# Reading the surface of a viral Atg8-like protein

A surface that mixes greasy side chains with charged ones poses two problems for a binder: covering the first and finding company for the second. This site on an Atg8 ubiquitin-like protein from unclassified Klosneuvirinae is such a surface, and it adds an exposed strand edge with backbone hydrogen bonds to offer.

Target sequence: MWKYVFSKNPAPVRNGYEFKMQHSFEKRKEESKKIIEKYQNKVPVIIEKGEASLLPNPVKQKFLLQKDLTIGQYLYIIRKQINIDSTESIFLIVNESYIPPNSATIGEVYDKYADKDGFLYITYSAQQVFG

Starting minibinder, 94 residues: SLSEKETAKILKELLYQLYDVLEDDEAFDKKMDEIFEFADANIDREEVKEALHLLKIEIQYLFSPIDDETEEEEEKARKEVKRLIRDFIKKHLQ

The predicted pose of the binder on its target:
Amino acid sequence: MWKYVFSKNPAPVRNGYEFKMQHSFEKRKEESKKIIEKYQNKVPVIIEKGEASLLPNPVKQKFLLQKDLTIGQYLYIIRKQINIDSTESIFLIVNESYIPPNSATIGEVYDKYADKDGFLYITYSAQQVFG
Amino acid sequence: SLSEKETAKILKELLYQLYDVLEDDEAFDKKMDEIFEFADANIDREEVKEALHLLKIEIQYLFSPIDDETEEEEEKARKEVKRLIRDFIKKHLQ
């Protein structure tokens, strides 16, 4: 794993997306617009740790992902990067409520669920906990 | 048509040529296209095709962060790409 050291201590549970708290809507929209105009085969994605998850915090938050990358392939990559216990499940949650199937592409998910600011917001979690 | 040994030799050479273009996005993209065009035309073994596809995805992910990477972070990504290439060659193109 070439990413920086993940926190070994569990992070406090957070509500909402930290990226939105740290950057104004206007700045987020301006940035995503430049990316979308420049790259036809990629989309901007914000990845954050799920609020109820004890997984390591990500070192990087903002990614430019290929549209044809599948959710299953993305999960494969995330598991390698996080280097978690092989018995622990990871899944992706879009817009705090939607869990896309492994066969969906990032492009398809973006088209349906991108935020008004032009970023696709995804959390990763070890457990499928919504009640 | 190329023999399996000739195919492996050429693919190895093309993969090592990526080392020379890791800092130049346009040259890197062109070399990646060349590698996969060659592979699509000449590789028959599904195991190797699948491994090469996974290599592509891993390399693309290593360069996917856009969080104002430091020079140290970029160097680490390039080093990891080189390691992934060496491991692929050792496992599949000997």

The structures here are computed, so every effect on binding is a prediction and none is a measurement. Each mutant is built on the running best and compared with it.

## Helix 3 and the loop that follows

The binder's third helix lies against a target helix, and the loop after it follows the target's strand. Binder Ile57 rests on target Leu69, Gln73 and Ile77, while Glu58 touches Tyr76 and forms a salt bridge with Lys80. True or false: I57A/E58Q would outperform the starting design?

False, the two are predicted to roughly tie. Ala57 reaches only Gln73, and Gln58 lies against Ile77 without the salt bridge. Those losses cost surprisingly little, though one swap could be masking the other.

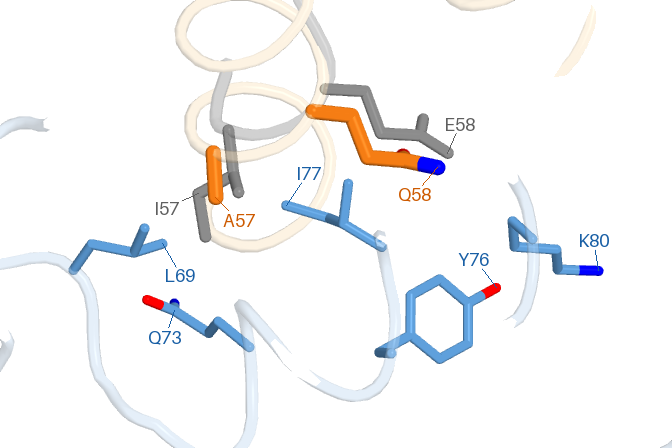
I57A/E58Q beside target Leu69, Gln73, Tyr76, Ile77 and Lys80, with old side chains in gray, new ones in orange and target residues in blue. Each close-up shows one of several predicted models, with close polar atoms joined by dashes; the text counts only contacts that most of the models share.

In the loop, binder Ile66 nestles against target Lys62, Phe63 and Leu64, making a backbone hydrogen bond to Lys62. What is the verdict on E58Q/I66M, which also alters Lys80's partner?

Highly detrimental, the prediction says. No reliable binding arrangement emerges, so the blame cannot be divided.

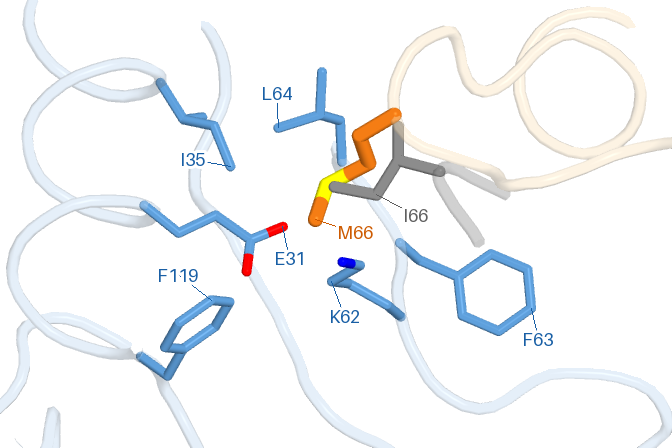
The I66M swap near target Glu31, Ile35, Lys62, Phe63, Leu64 and Phe119.

Binder Glu72, on helix 4, only grazes target Tyr4. Does changing it along with the salt-bridging Glu58, in E58Q/E72K, leave binding unchanged?

No, predicted binding drops sharply. Neither new residue holds a contact, and binder Tyr61 slips off target Tyr74. Both swaps make the binder more positive, which may suit this lysine-rich site poorly.

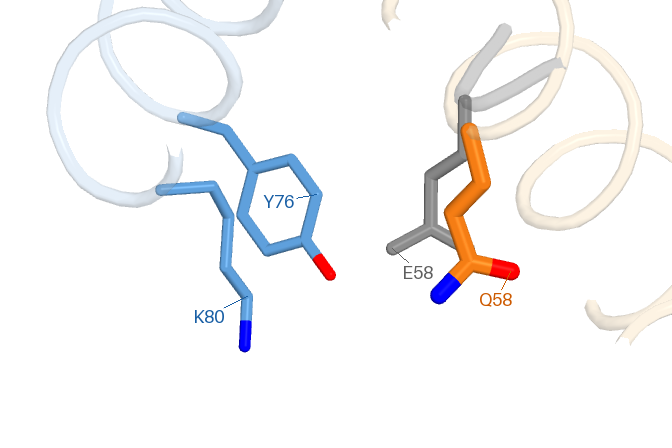
The E58Q swap beside target Tyr76 and Lys80.

Should we consider I66R/E80N a downgrade? It replaces the binder's strand-hugging Ile66 and its Glu80, which has no lasting contact with the target.

Yes, a large predicted downgrade, with no trustworthy placement of the binder. Arginine plausibly fares badly among hydrophobic side chains and next to target Lys62, though it is not tested alone.

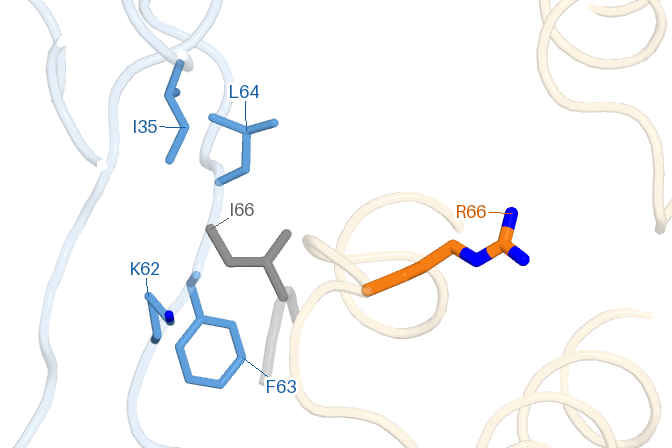
I66R laid onto the earlier design's pose, near target Ile35, Lys62, Phe63 and Leu64.

Binder Tyr61 sits among target Phe63, Tyr74, Ile77 and Gln81. Asp67 touches Lys60 and Lys62 and hydrogen-bonds to the backbone of Gln61 and Lys62. True or false: Y61K/D67E would beat the running best?

False, it is expected to fall far short, and its docking is uncertain. The likelier culprit is Y61K, which puts a charge where a broad ring covers a largely hydrophobic patch.

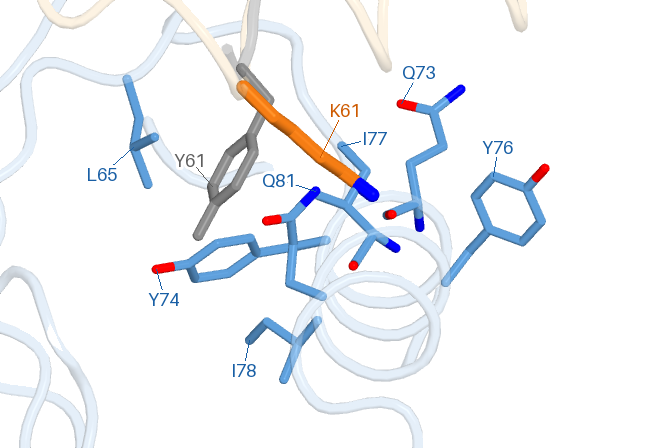
Y61K overlaid on the earlier pose, among target Leu65, Tyr74, Ile77 and Gln81.

## Helix 1

Binder Leu14 and Tyr19 make no sustained contact with the target. What is the verdict on L14K/Y19E?

About neutral in the model. The new charged residues also stay clear of the target, which probably explains the indifference.

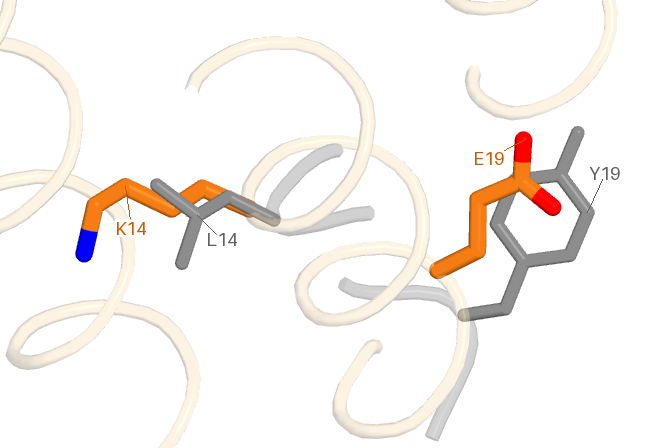
L14K/Y19E, with no target residue close enough to draw.

## Along the target's strand

Binder Gln60 leans on target Gln66, and binder Ser64 pairs backbone to backbone with target Leu64. Does Q60L/S64D leave binding unchanged?

No, computed binding falls steeply, and the complex has no dependable geometry. Aspartate may be costly to bury against a strand edge, or leucine may be a poor substitute for a polar neighbor.

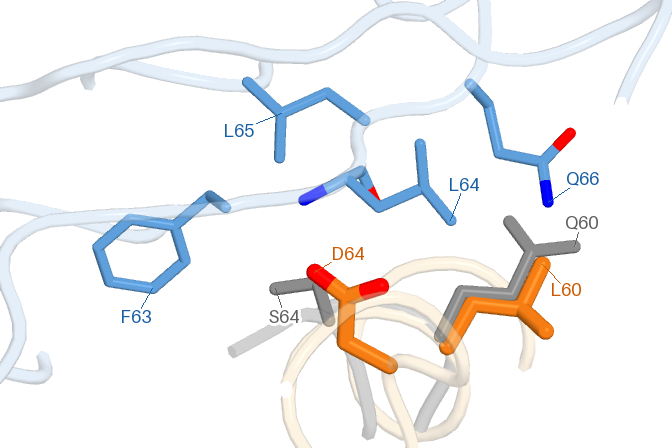
Q60L/S64D placed on the earlier pose, along target Phe63, Leu64, Leu65 and Gln66.

Is I57A/I66M a downgrade? It replaces the binder isoleucine on target Leu69, Gln73 and Ile77, and the one on Lys62, Phe63 and Leu64.

No, it is a predicted upgrade and becomes the running best. Ala57 touches only Gln73, but Met66 keeps the old contacts and reaches on to Ile35, Pro44 and Phe119. A long, flexible side chain seems to fill this pocket better. Yet I66M fares badly alongside E58Q, so its value may depend on context, and the credit belongs to the pair.

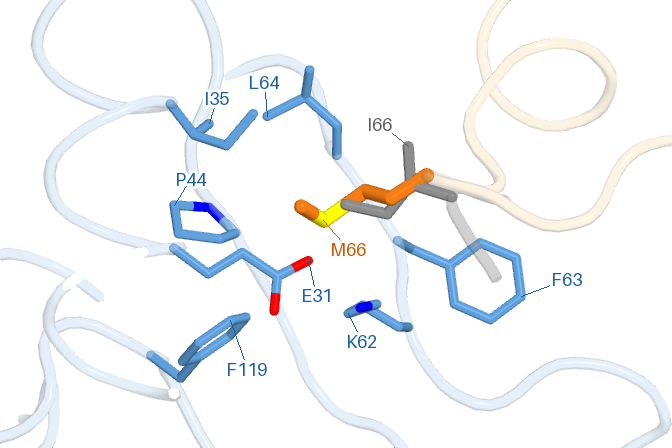
I66M among target Glu31, Ile35, Pro44, Lys62, Phe63, Leu64 and Phe119.

## The helix 3 face and its neighbors

Binder Phe36 has no regular target contact, whereas Tyr61 covers the patch around target Phe63 and Tyr74. True or false: F36L/Y61Q would outperform the new running best?

False, it is predicted to underperform badly. Gln61 still touches Phe63 and Tyr74 and hydrogen-bonds to Gln81, but loses Ile77. The binder shifts, gaining contacts with target Tyr39 and Lys42 while breaking the backbone bond to Leu64. Both mutants lacking Tyr61 do poorly, suggesting that its ring matters.

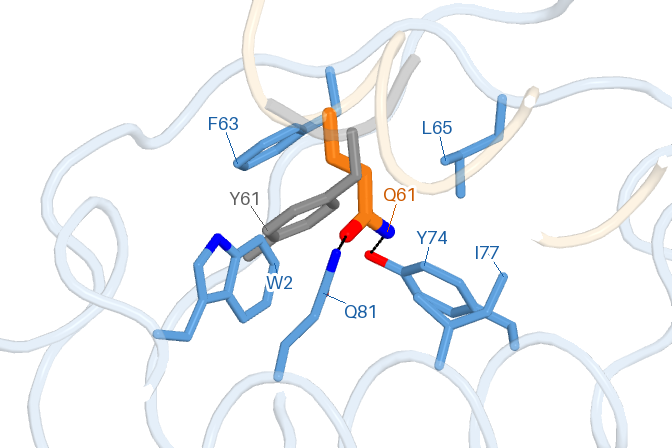
Y61Q with the old binder laid onto the new pose, near target Phe63, Tyr74, Ile77 and Gln81.

Binder Leu54 lies on target Gln73 and Tyr76, Glu58 on Ile77 and Lys80, and Gln60 on Gln66. What is the verdict on L54A/E58D/Q60A?

Strongly detrimental by prediction, with no convincing bound arrangement. All three side chains get shorter, which probably removes packing and may pull the acid away from Lys80.

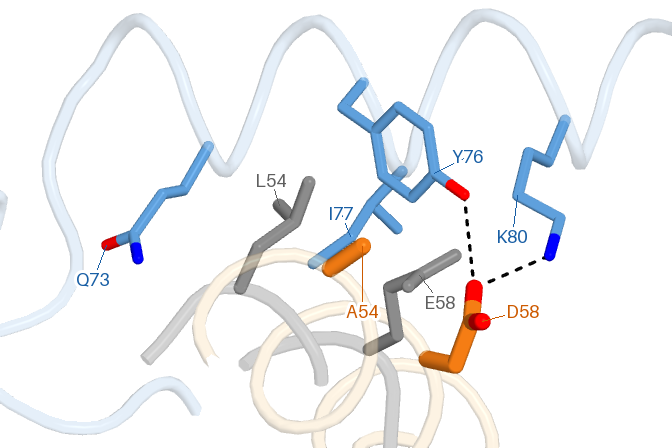
L54A and E58D facing target Gln73, Tyr76, Ile77 and Lys80.

Binder Lys56 brushes target Asp68, Ala57 touches Gln73, and Pro65 rests on Lys60 and Phe63. Does K56Y/A57K/P65A leave binding unchanged?

No, modeled binding goes down. Lys57 hydrogen-bonds to Gln73 and the Asp68 backbone and reaches Leu69, but Tyr56 finds no partner and Ala65 loses Lys60. The added bonds may not repay the loss of proline's packing and stiffness.

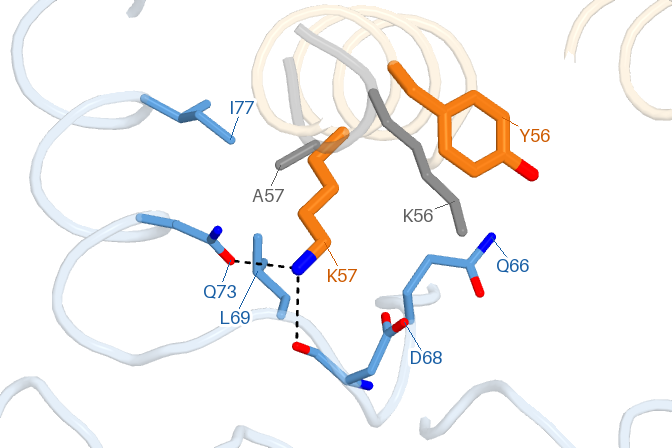
K56Y and A57K near target Gln66, Asp68, Leu69, Gln73 and Ile77.

## The pocket and its lysine rim

Binder Met66 fills the pocket lined by target Ile35, Pro44, Leu64 and Phe119, and Asp67 now forms a salt bridge with Lys62. Should M66W/D67Q count as a downgrade?

Yes, a severe one in the prediction. Trp66 keeps most pocket contacts, trading Pro44 for Glu31, and Gln67 touches Lys62 without a salt bridge. The rigid ring may fit poorly, the missing charge may matter, or both.

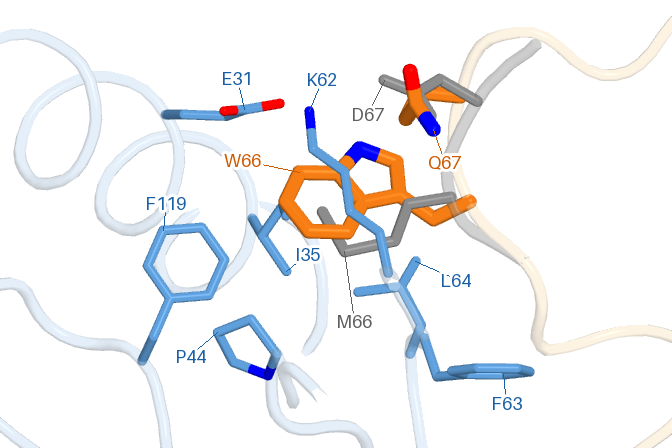
M66W/D67Q among target Glu31, Ile35, Pro44, Lys62, Leu64 and Phe119.

Next to the Asp67 bridge with target Lys62, binder Glu69 only skims Lys60. True or false: D67E/E69D would outdo the running best?

False, the model has them about level. Asp69 gains a salt bridge with Lys60, Glu67 trades its own for a hydrogen bond to the Gln61 backbone, and Met66 loses Pro44. Gains and losses may cancel. This tolerance also points further toward Y61K as the trouble in Y61K/D67E.

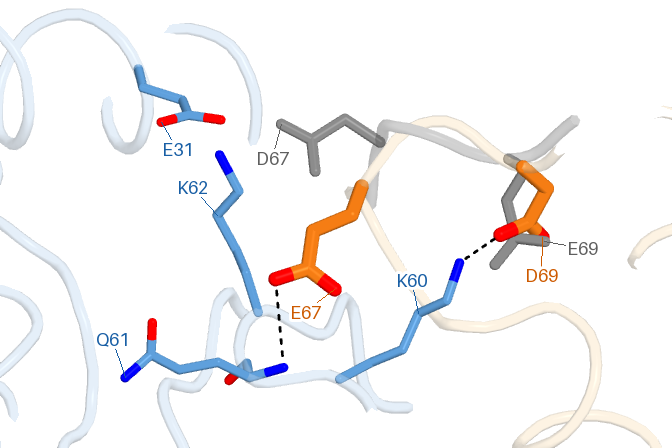
D67E/E69D beside target Glu31, Lys60, Gln61 and Lys62.

## Side chains on helix 3 and the strand edge

Binder Leu54 covers target Gln73 and Tyr76, and Ser64 holds the backbone bond to Leu64. What is the verdict on L54V/S64Y?

Heavily detrimental, as computed, and the binder cannot be placed with confidence. Tyrosine may crowd the strand pairing, while valine shortens the reach toward Tyr76.

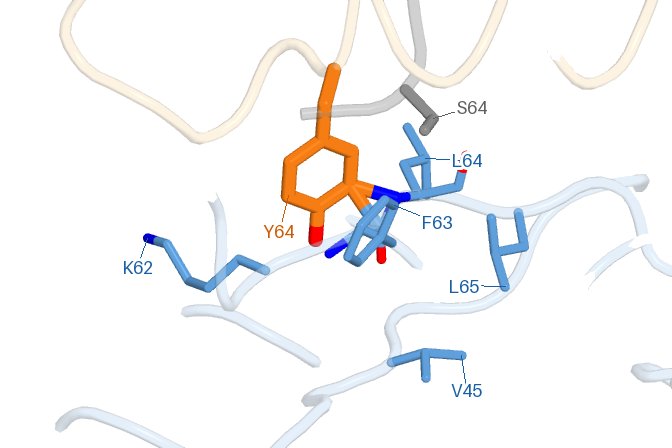
S64Y near target Val45, Lys62, Phe63, Leu64 and Leu65.

Binder His53 by now makes only glancing contact with target Gln73. Does changing it along with the strand-pairing Ser64, in H53A/S64A, leave binding unchanged?

No, predicted binding goes up, and this becomes the running best. The contacts stay essentially the same, so they do not explain the gain. A small, uncharged residue at 64 would fit the results for serine, alanine, aspartate and tyrosine, though none of these swaps comes alone.

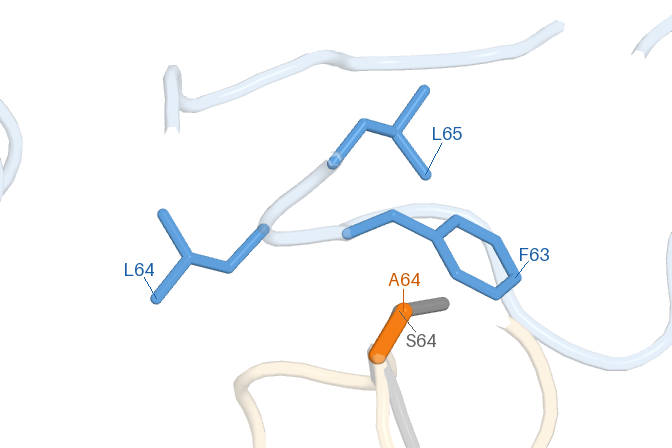
S64A alongside target Phe63, Leu64 and Leu65.

## The periphery

Binder Glu23 and Lys30 keep no hold on the target, and the binder's Asp68 just grazes target Lys60. Is E23L/K30A/D68Q a downgrade?

No, it is a predicted upgrade and is kept. The new side chains add no contacts themselves. Elsewhere, binder Asp25 and Lys56 form salt bridges with target Lys42 and Asp68, while binder Asp67 loses both its bridge to Lys62 and an unfavorable approach to Glu31. The benefit may come indirectly from this reshuffling of charges.

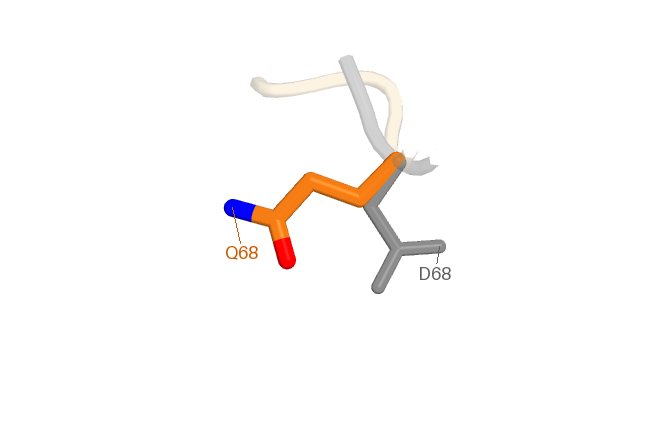
The binder's D68Q swap, with no target residue near enough to draw.

## What this target wants

The best design overall carries E23L/K30A/H53A/I57A/S64A/I66M/D68Q. It is predicted to bind far better than the start, with a confidently modeled interface.

Final sequence: SLSEKETAKILKELLYQLYDVLLDDEAFDAKMDEIFEFADANIDREEVKEALALLKAEIQYLFAPMDQETEEEEEKARKEVKRLIRDFIKKHLQ

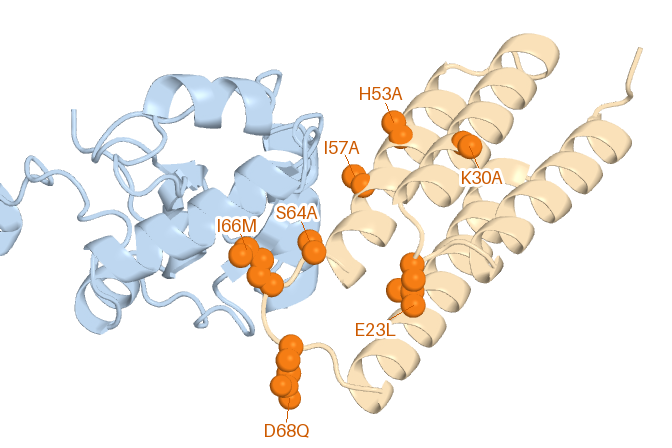
The final complex, with the target in pale blue, the binder in pale orange and side chains that differ from the start as orange spheres.

Since swaps always travel together, the preferences at single positions are inferences. The predictions favor an aromatic ring at binder position 61, over target Phe63, Leu65, Tyr74 and Ile77, and a flexible hydrophobic side chain at 66, in the pocket by Ile35 and Pro44. Between them, they favor a small residue at 64 and proline at 65, with the backbone of 64 and 66 bonded to the target's strand.

On helix 3, the favored pattern keeps Leu54 against target Tyr76, Glu58 paired with Lys80 and Gln60 against Gln66, while alanine suffices at 53 and 57. Around the rim, binder Asp25, Lys56 and Glu73 complement target Lys42, Asp68 and Lys60.

The predictions argue against lysine or glutamine at 61, arginine or tryptophan at 66, a bulky or charged residue at 64, and shortening Leu54. Removing the charge at 58 is also risky: it ties at best.